A tryptophan lies just ahead of the two active-site cysteines of thioredoxin from Ruminococcus, offering a broad aromatic surface to a partner. Here a 70-residue minibinder is modelled against that residue and the neighbouring loops. Every structure and outcome below is a computed prediction, and none comes from an assay.

Target sequence: MAVKHLTKENFAQELQVPGKHAVVDFYADWCGPCQGMKPILEELSEECPEVAFYKVNVDEQQALAVQFGISSIPTFCFFDGGALVQTVIGAQPKAQLVRVMEGCWMG

Starting binder: PRFKSEEEFFEALNELAEKYGINFLPPSIYKKMGKTPEEVVEEHKKVIIDPEFIEEAERRLEEYLESMNQ

Folding the sequences together gives this model.
Amino acid sequence: MAVKHLTKENFAQELQVPGKHAVVDFYADWCGPCQGMKPILEELSEECPEVAFYKVNVDEQQALAVQFGISSIPTFCFFDGGALVQTVIGAQPKAQLVRVMEGCWMG
Amino acid sequence: PRFKSEEEFFEALNELAEKYGINFLPPSIYKKMGKTPEEVVEEHKKVIIDPEFIEEAERRLEEYLESMNQ
């Protein structure tokens, strides 16, 4: 399953779905730490088909970065039915993202 | 050397932050949120808790603010 681009045009349609679990990766092409996270997110998207994975290019989607108060990248936002339930700042090992995901939705 | 702009300050800070897996967004973005450089640095002390980073970030911020207070 591919990590899909979020934009200001599709954000509500994609995230504001009851019961939907989503992870959003805020990034930029110039961000070295962000590039290391790309393969990790692809792996998670394949391993966790019940979770929707998204990416936001902050240079192209500045309004989304402003809306969520993103002042550094990479930043990972975790959503449950469109509600932001957790934010993780900075590049993380895969296992740490998994632990955060388990904490967000596994109640 | 003194920083001539807020952008130069964050560019220099990013060289330090990158080893902690972080790049700061430029002022052109975070200022739209109403944030000051002081607030951005303060927010990240909770994320990068390494004392060496914190001391250097505060030193560079102080230098920048002094260069702007003629």
């Amino acid at each position: 399953m591919a990590v899909k681009h979020l934009t200001k045009e599709n954000f509500a349609q994609e995230l504001q779905v009851p019961g939907k679990h989503a992870v959003v990766d805020f990034y930029a092409d110039w961000c070295g730490p962000c590039q290391g996270m790309k393969p990790i997110l692809e792996e998670l998207s394949e391993e966790c088909p019940e979770v929707a994975f998204y990416k936001v290019n902050v240079d192209e989607q500045q309004a989304l970065a402003v809306q969520f108060g993103i002042s550094s990248i990479p930043t990972f936002c975790f959503f449950d039915g469109g509600a932001l339930v957790q934010t993780v700042i900075g590049a993380q090992p895969k296992a740490q993202l998994v632990r955060v995901m388990e904490g967000c939705w596994m109640g | 050397p003194r920083f001539k702009s807020e952008e130069e300050f964050f560019e220099a800070l990013n060289e330090l932050a990158e080893k902690y897996g972080i790049n700061f967004l430029p002022p052109s973005i975070y200022k739209k949120m109403g944030k000051t450089p002081e607030e951005v640095v303060e927010e990240h002390k909770k994320v990068i808790i390494d004392p060496e980073f914190i001391e250097e970030a505060e030193r560079r911020l102080e230098e920048y603010l002094e260069s702007m207070n003629q």

In the starting model, a binder loop runs past the target's Trp30 and makes backbone hydrogen bonds with target Ser71, Ile73 and Ala91. The binder's second helix lies against target Gln62 and Val66, and its third reaches target Ser71, Ser72 and Ile89. Each round makes one or two swaps in the current lead, initially the starting binder, and is compared with it. Swapped residues always belong to the binder.

## Round 1: positions 32 and 43

Lysine 32 to arginine, with glutamate 43 to aspartate, leaves the design about as likely to bind, by the model. Arginine keeps lysine's hydrogen bond to target Gln62 and its contact with Val66. The shorter aspartate loses a hydrogen bond to target Ser71, with no evident cost to the pair. Neither swap is kept.

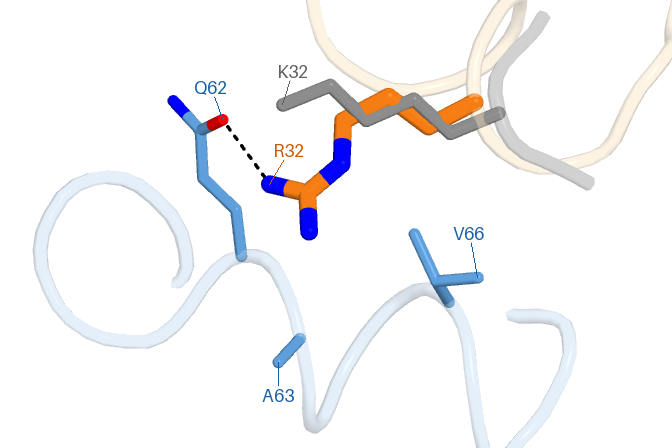
Lysine 32 to arginine near target Gln62 and Val66, with the old side chain gray, the new one orange and target residues blue. Throughout, dashed lines are the polar contacts of just the one model drawn; the text follows the consensus of the predictions, so the two can differ.

## Round 2: position 23

Asparagine 23 to threonine makes little difference to predicted binding. This loop residue stops touching target Cys31 and Pro33, but retains Trp30 and its backbone hydrogen bond to Ile73. Another small polar side chain seems acceptable here, though asparagine stays.

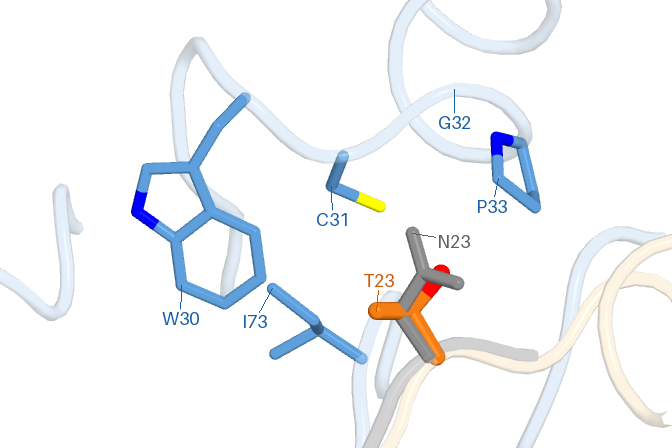
Asparagine 23 to threonine beside target Trp30, Cys31 and Pro33.

## Round 3: position 25

With leucine 25 to lysine, the model finds binding far less likely. Leucine rests against target Trp30, Ile70, Ser71 and Ile73, while the variant cannot be placed reliably. A charge is probably costly on this largely hydrophobic patch.

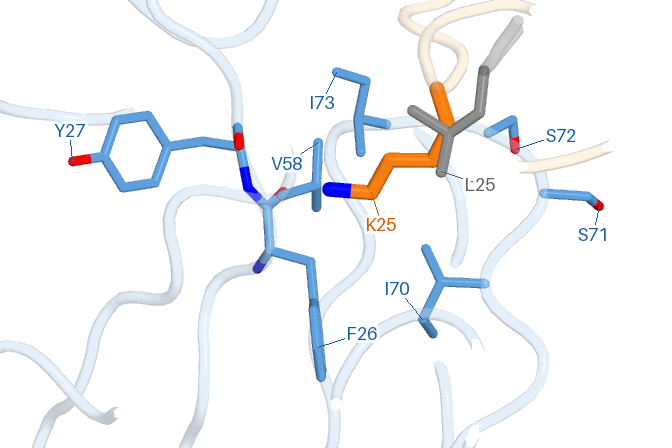
Leucine 25 to lysine, overlaid on the earlier pose, near target Ile70, Ser71 and Ile73.

## Round 4: positions 24 and 25

Phenylalanine 24 to asparagine and leucine 25 to valine together make the design much less likely to bind, by the model. No dependable pose emerges. Valine may be too short for leucine's patch, or phenylalanine, which only grazes the target, may support the loop. The two effects cannot be separated.

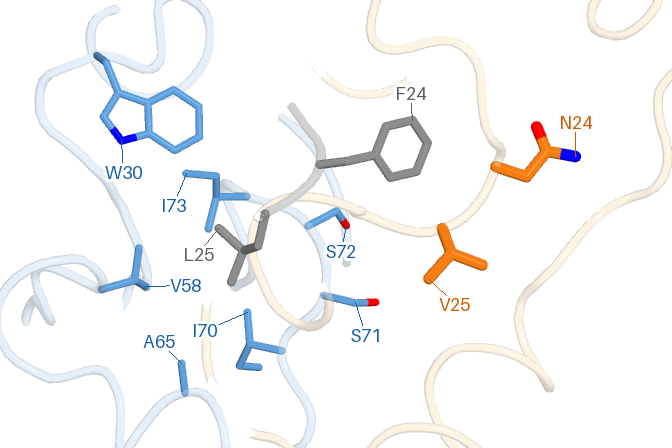
Leucine 25 to valine and phenylalanine 24 to asparagine, overlaid on the earlier pose, near target Trp30, Ile70 and Ser71.

## Round 5: position 30

Tyrosine 30 to lysine sharply lowers the predicted chance of binding. The variant has no convincing placement, yet this tyrosine in the second helix had no persistent contact with the target. The contacts offer no explanation, although the ring might stabilize the binder's own fold.

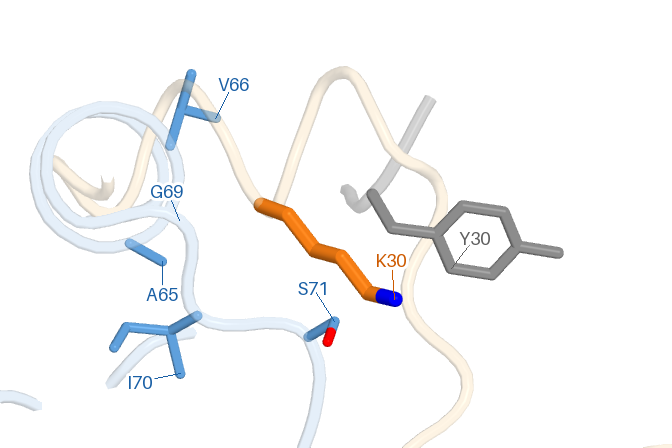
Tyrosine 30 to lysine, overlaid on the earlier pose, near target Ile70 and Ser71.

## Round 6: position 29

After isoleucine 29 to leucine, the model rates binding about as likely as before. Both isomers lean on target Gln62 from the second helix, suggesting that the exact branching matters little. Binder His44 loses its contact with target Ser71. The current lead stands.

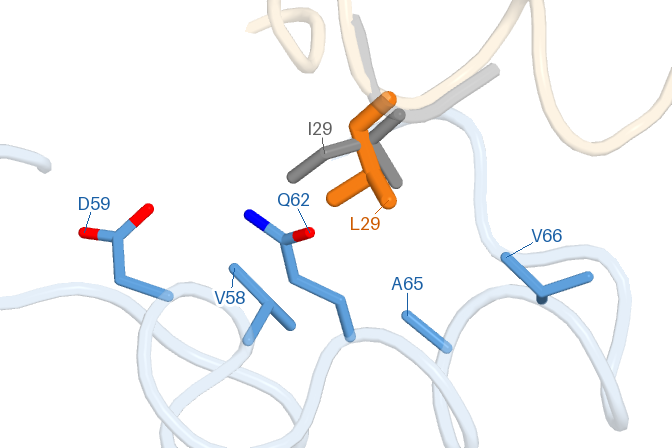
Isoleucine 29 to leucine near target Gln62 and Val66.

## Round 7: position 18

Glutamate 18 to serine makes the design more likely to bind, by the model, and is carried forward. Both side chains touch target Pro33 from the first helix, so the contacts do not account for the gain. Removing a charge beside a nonpolar ring may help.

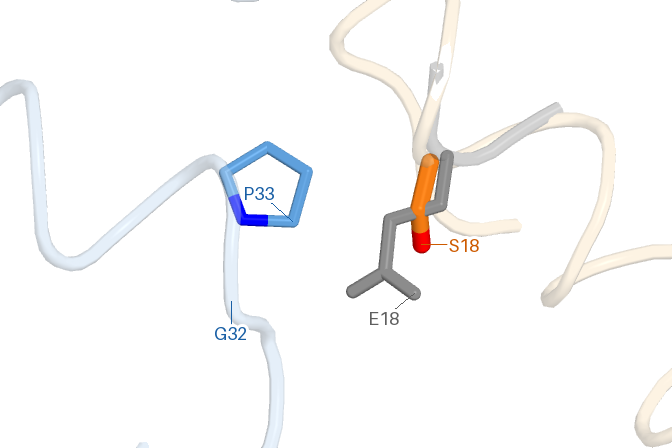
Glutamate 18 to serine beside target Gly32 and Pro33.

## Round 8: position 22

Isoleucine 22 to phenylalanine raises the predicted likelihood of binding and joins the current lead. Isoleucine lay against target Ile89 and Gly90, whereas the ring settles on Ser72. Binder Asn23 lets go of target Pro33, and binder Lys32 of target Val66. A flat ring may fit this stretch of the target well enough to outweigh those losses.

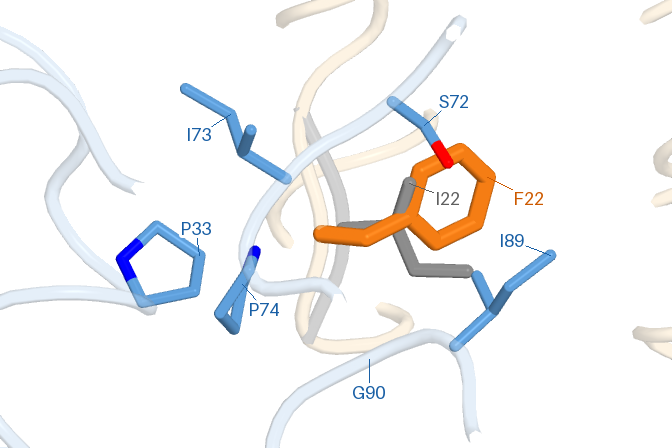
Isoleucine 22 to phenylalanine among target Ser72, Ile89 and Gly90.

## Round 9: positions 26 and 47

With proline 26 to arginine and valine 47 to arginine, the design is more likely to bind, by the model, and both swaps are kept. In the loop, Arg26 preserves proline's contact with target Trp30 and adds a salt bridge to Asp59. In the third helix, Arg47 preserves valine's contact with target Ile89 and adds a hydrogen bond to Ser72. Arginine suits such places because it has a hydrocarbon stem and a charged tip, though neither swap can take the credit alone.

Elsewhere, binder Ser28 gains a hydrogen bond to target Gln62, and binder Ile29 reaches target Val58. Binder Leu25 shifts toward target Ser72, giving up Trp30, Ile70 and its backbone bond to Ser71.

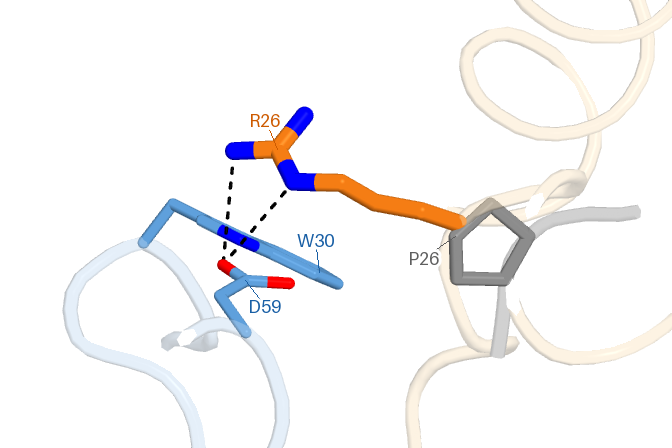
Proline 26 to arginine beside target Trp30 and Asp59.

## Round 10: position 28

Serine 28 to glutamate leaves the predicted chance of binding essentially level. From the second helix, glutamate makes the same hydrogen bond to target Gln62 and also rests against it. The extra contact brings no apparent benefit, and serine remains.

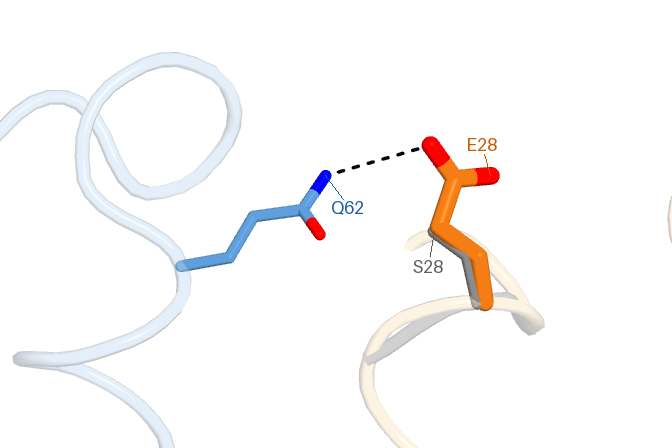
Serine 28 to glutamate beside target Gln62.

## Round 11: position 47

Arginine 47 to phenylalanine gives a design less likely to bind, by the model. The ring still meets target Ile89 but cannot supply the hydrogen bond to Ser72. This suggests that arginine's polar tip contributes something that hydrophobic contact does not replace.

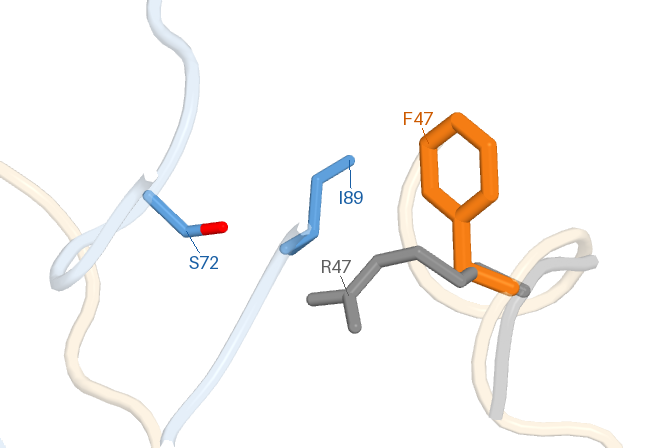
Arginine 47 to phenylalanine near target Ser72 and Ile89.

## Round 12: position 26

For arginine 26 to tryptophan, predicted binding becomes far less likely. The pose shifts, and the new ring lies on target Val66 and Ser71, hydrogen bonding to the Ile70 backbone. The salt bridge to target Asp59 disappears, as do binder Phe22's contact with target Ser72 and binder Ser28's bond to target Gln62. The new contacts apparently cannot repay these losses.

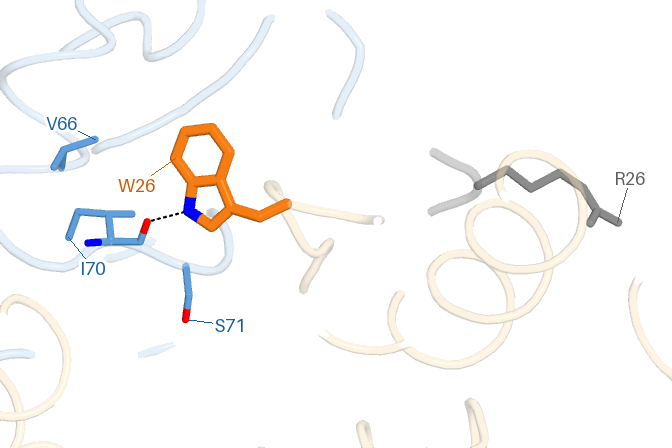
Arginine 26 to tryptophan, with the old binder overlaid on the new pose, near target Val66, Ile70 and Ser71.

## Round 13: positions 25 and 29

Leucine 25 to histidine, paired with isoleucine 29 to asparagine, leaves the design much less likely to bind, by the model. No reliable pose is found. Leucine had covered target Ser71, Ser72 and Ile73, and isoleucine target Val58 and Gln62. Making both more polar probably weakens the packing, but either could be responsible.

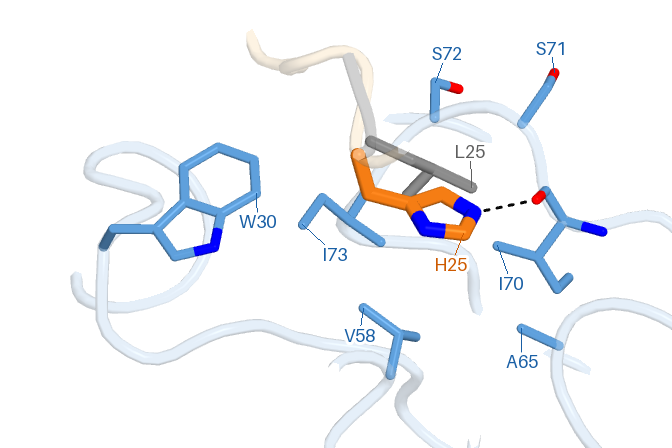
Leucine 25 to histidine, overlaid on the earlier pose, near target Ser71, Ser72 and Ile73.

## Round 14: position 26

Arginine 26 to tyrosine brings a large drop in the modelled likelihood of binding. Tyrosine touches target Trp30 but forms no salt bridge with Asp59. Binder Ser28 loses its bond to target Gln62, and binder Tyr30 loses one it had acquired to the target's Ser71 backbone. Both aromatic replacements thus point to the value of the charge pair.

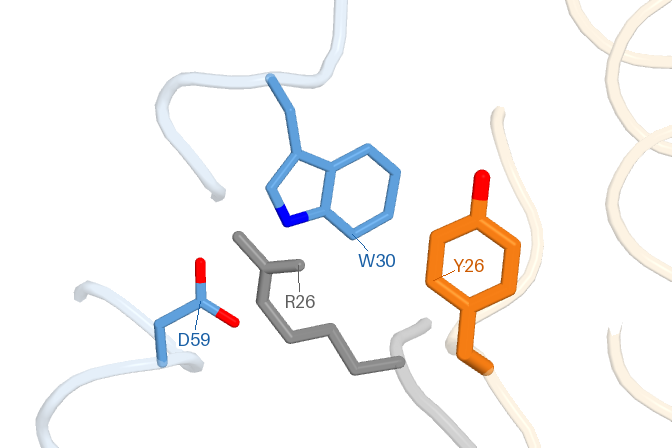
Arginine 26 to tyrosine beside target Trp30 and Asp59.

## Round 15: position 32

Lysine 32 to leucine is about neutral for predicted binding. Leucine keeps the contact with target Gln62 and adds Val66, while binder Met33 slips off target Gly69. This position seems not to need a charge, but lysine is retained.

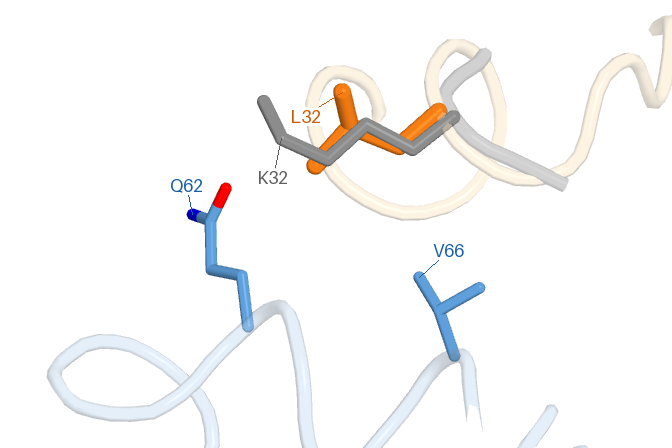
Lysine 32 to leucine near target Gln62 and Val66.

## Round 16: position 23

With asparagine 23 to leucine, the design is less likely to bind, by the model. Leucine keeps asparagine's contacts and adds target Pro33. However, binder Arg26 no longer rests on target Trp30 and Asp59, so the nonpolar side chain may be unsettling the rest of the loop.

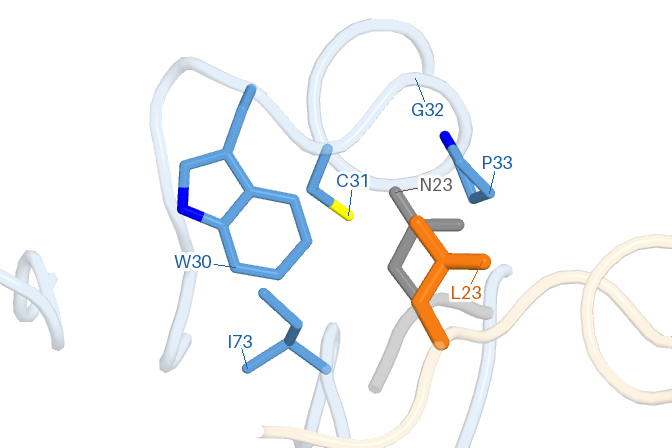
Asparagine 23 to leucine beside target Trp30, Cys31 and Pro33.

## Round 17: position 22

Phenylalanine 22 to leucine makes binding far less likely in the model. Where the ring sat on target Ser72, leucine only brushes that residue and its surroundings. Binder Arg47 also loses its bond to target Ser72, and binder Lys32 its contact with target Gln62. Since isoleucine also fared worse than phenylalanine, ring shape seems to matter beyond hydrophobicity.

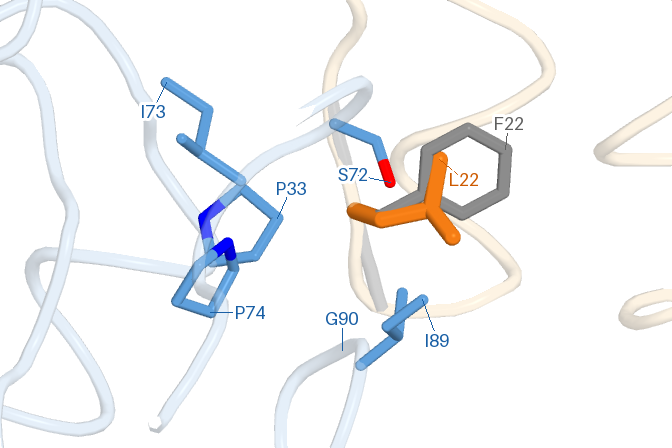
Phenylalanine 22 to leucine among target Ser72, Pro74 and Ile89.

## Round 18: positions 23 and 47

Combining asparagine 23 to phenylalanine with arginine 47 to tryptophan yields a design far less likely to bind, by the model. Phe23 trades target Cys31 for Pro33, while Trp47 keeps target Ile89 but lacks the bond to Ser72. Binder Ser28's bond to target Gln62 also goes. Both swaps echo earlier unfavorable ones, though their shares are unknown.

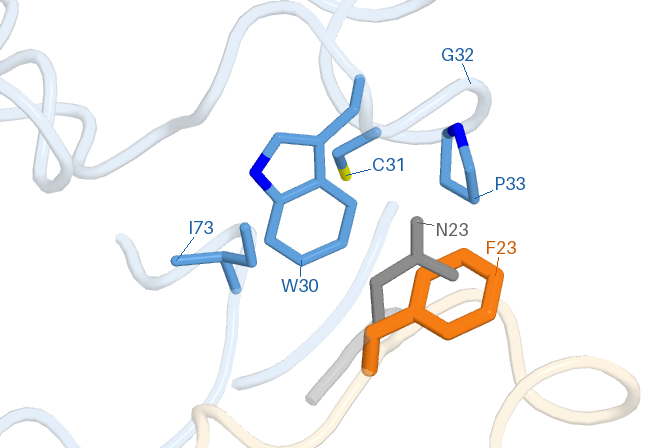
Asparagine 23 to phenylalanine beside target Trp30, Cys31 and Pro33.

## Round 19: position 23

Asparagine 23 to valine greatly reduces the predicted chance of binding. Valine keeps the local contacts and adds packing against target Ile73. Further along, binder Arg26 stops resting on target Asp59, and binder Ser28 and Tyr30 lose their hydrogen bonds to the target. Similarly shaped threonine was tolerated, albeit in the starting binder, which hints that polarity helps this loop hold its arrangement.

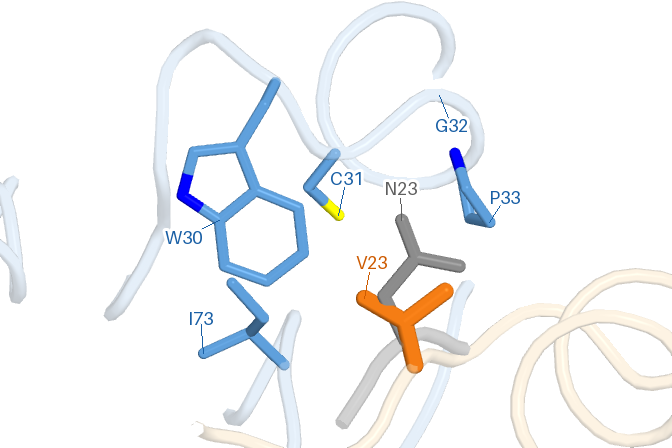
Asparagine 23 to valine beside target Trp30, Cys31 and Ile73.

## What this target wants

The best design is the lead from round 9, carrying Ser18, Phe22, Arg26 and Arg47. By the model, it is far more likely to bind than the starting binder, and its interface is predicted with confidence.

Final binder: PRFKSEEEFFEALNELASKYGFNFLRPSIYKKMGKTPEEVVEEHKKRIIDPEFIEEAERRLEEYLESMNQ

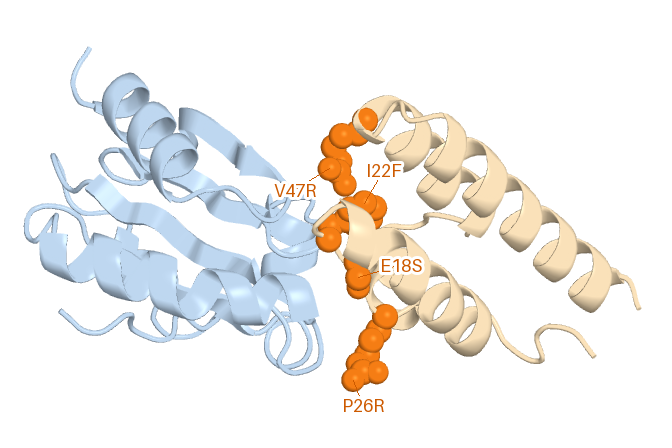
The whole final complex, with the target pale blue, the binder pale orange and side chains that differ from the start as orange spheres.

The predictions favor a binder loop anchored by backbone hydrogen bonds, from Gly21 to target Ala91 and from Asn23 to target Ile73. Along it, they favor an aromatic ring at 22 against target Ser72, a small polar residue at 23 beside target Trp30, leucine at 25 against target Ile73, and arginine at 26 pairing with target Asp59.

In the binder's helices, they favor serine over glutamate at 18, keeping tyrosine at 30, and arginine at 47 to reach both target Ser72 and Ile89. Positions 28, 29 and 32, facing target Gln62, each tolerate some variation.

The swaps to avoid, by the model, are lysine at 25 or 30, aliphatic side chains at 22, hydrophobic ones at 23, and aromatic rings in place of either interface arginine.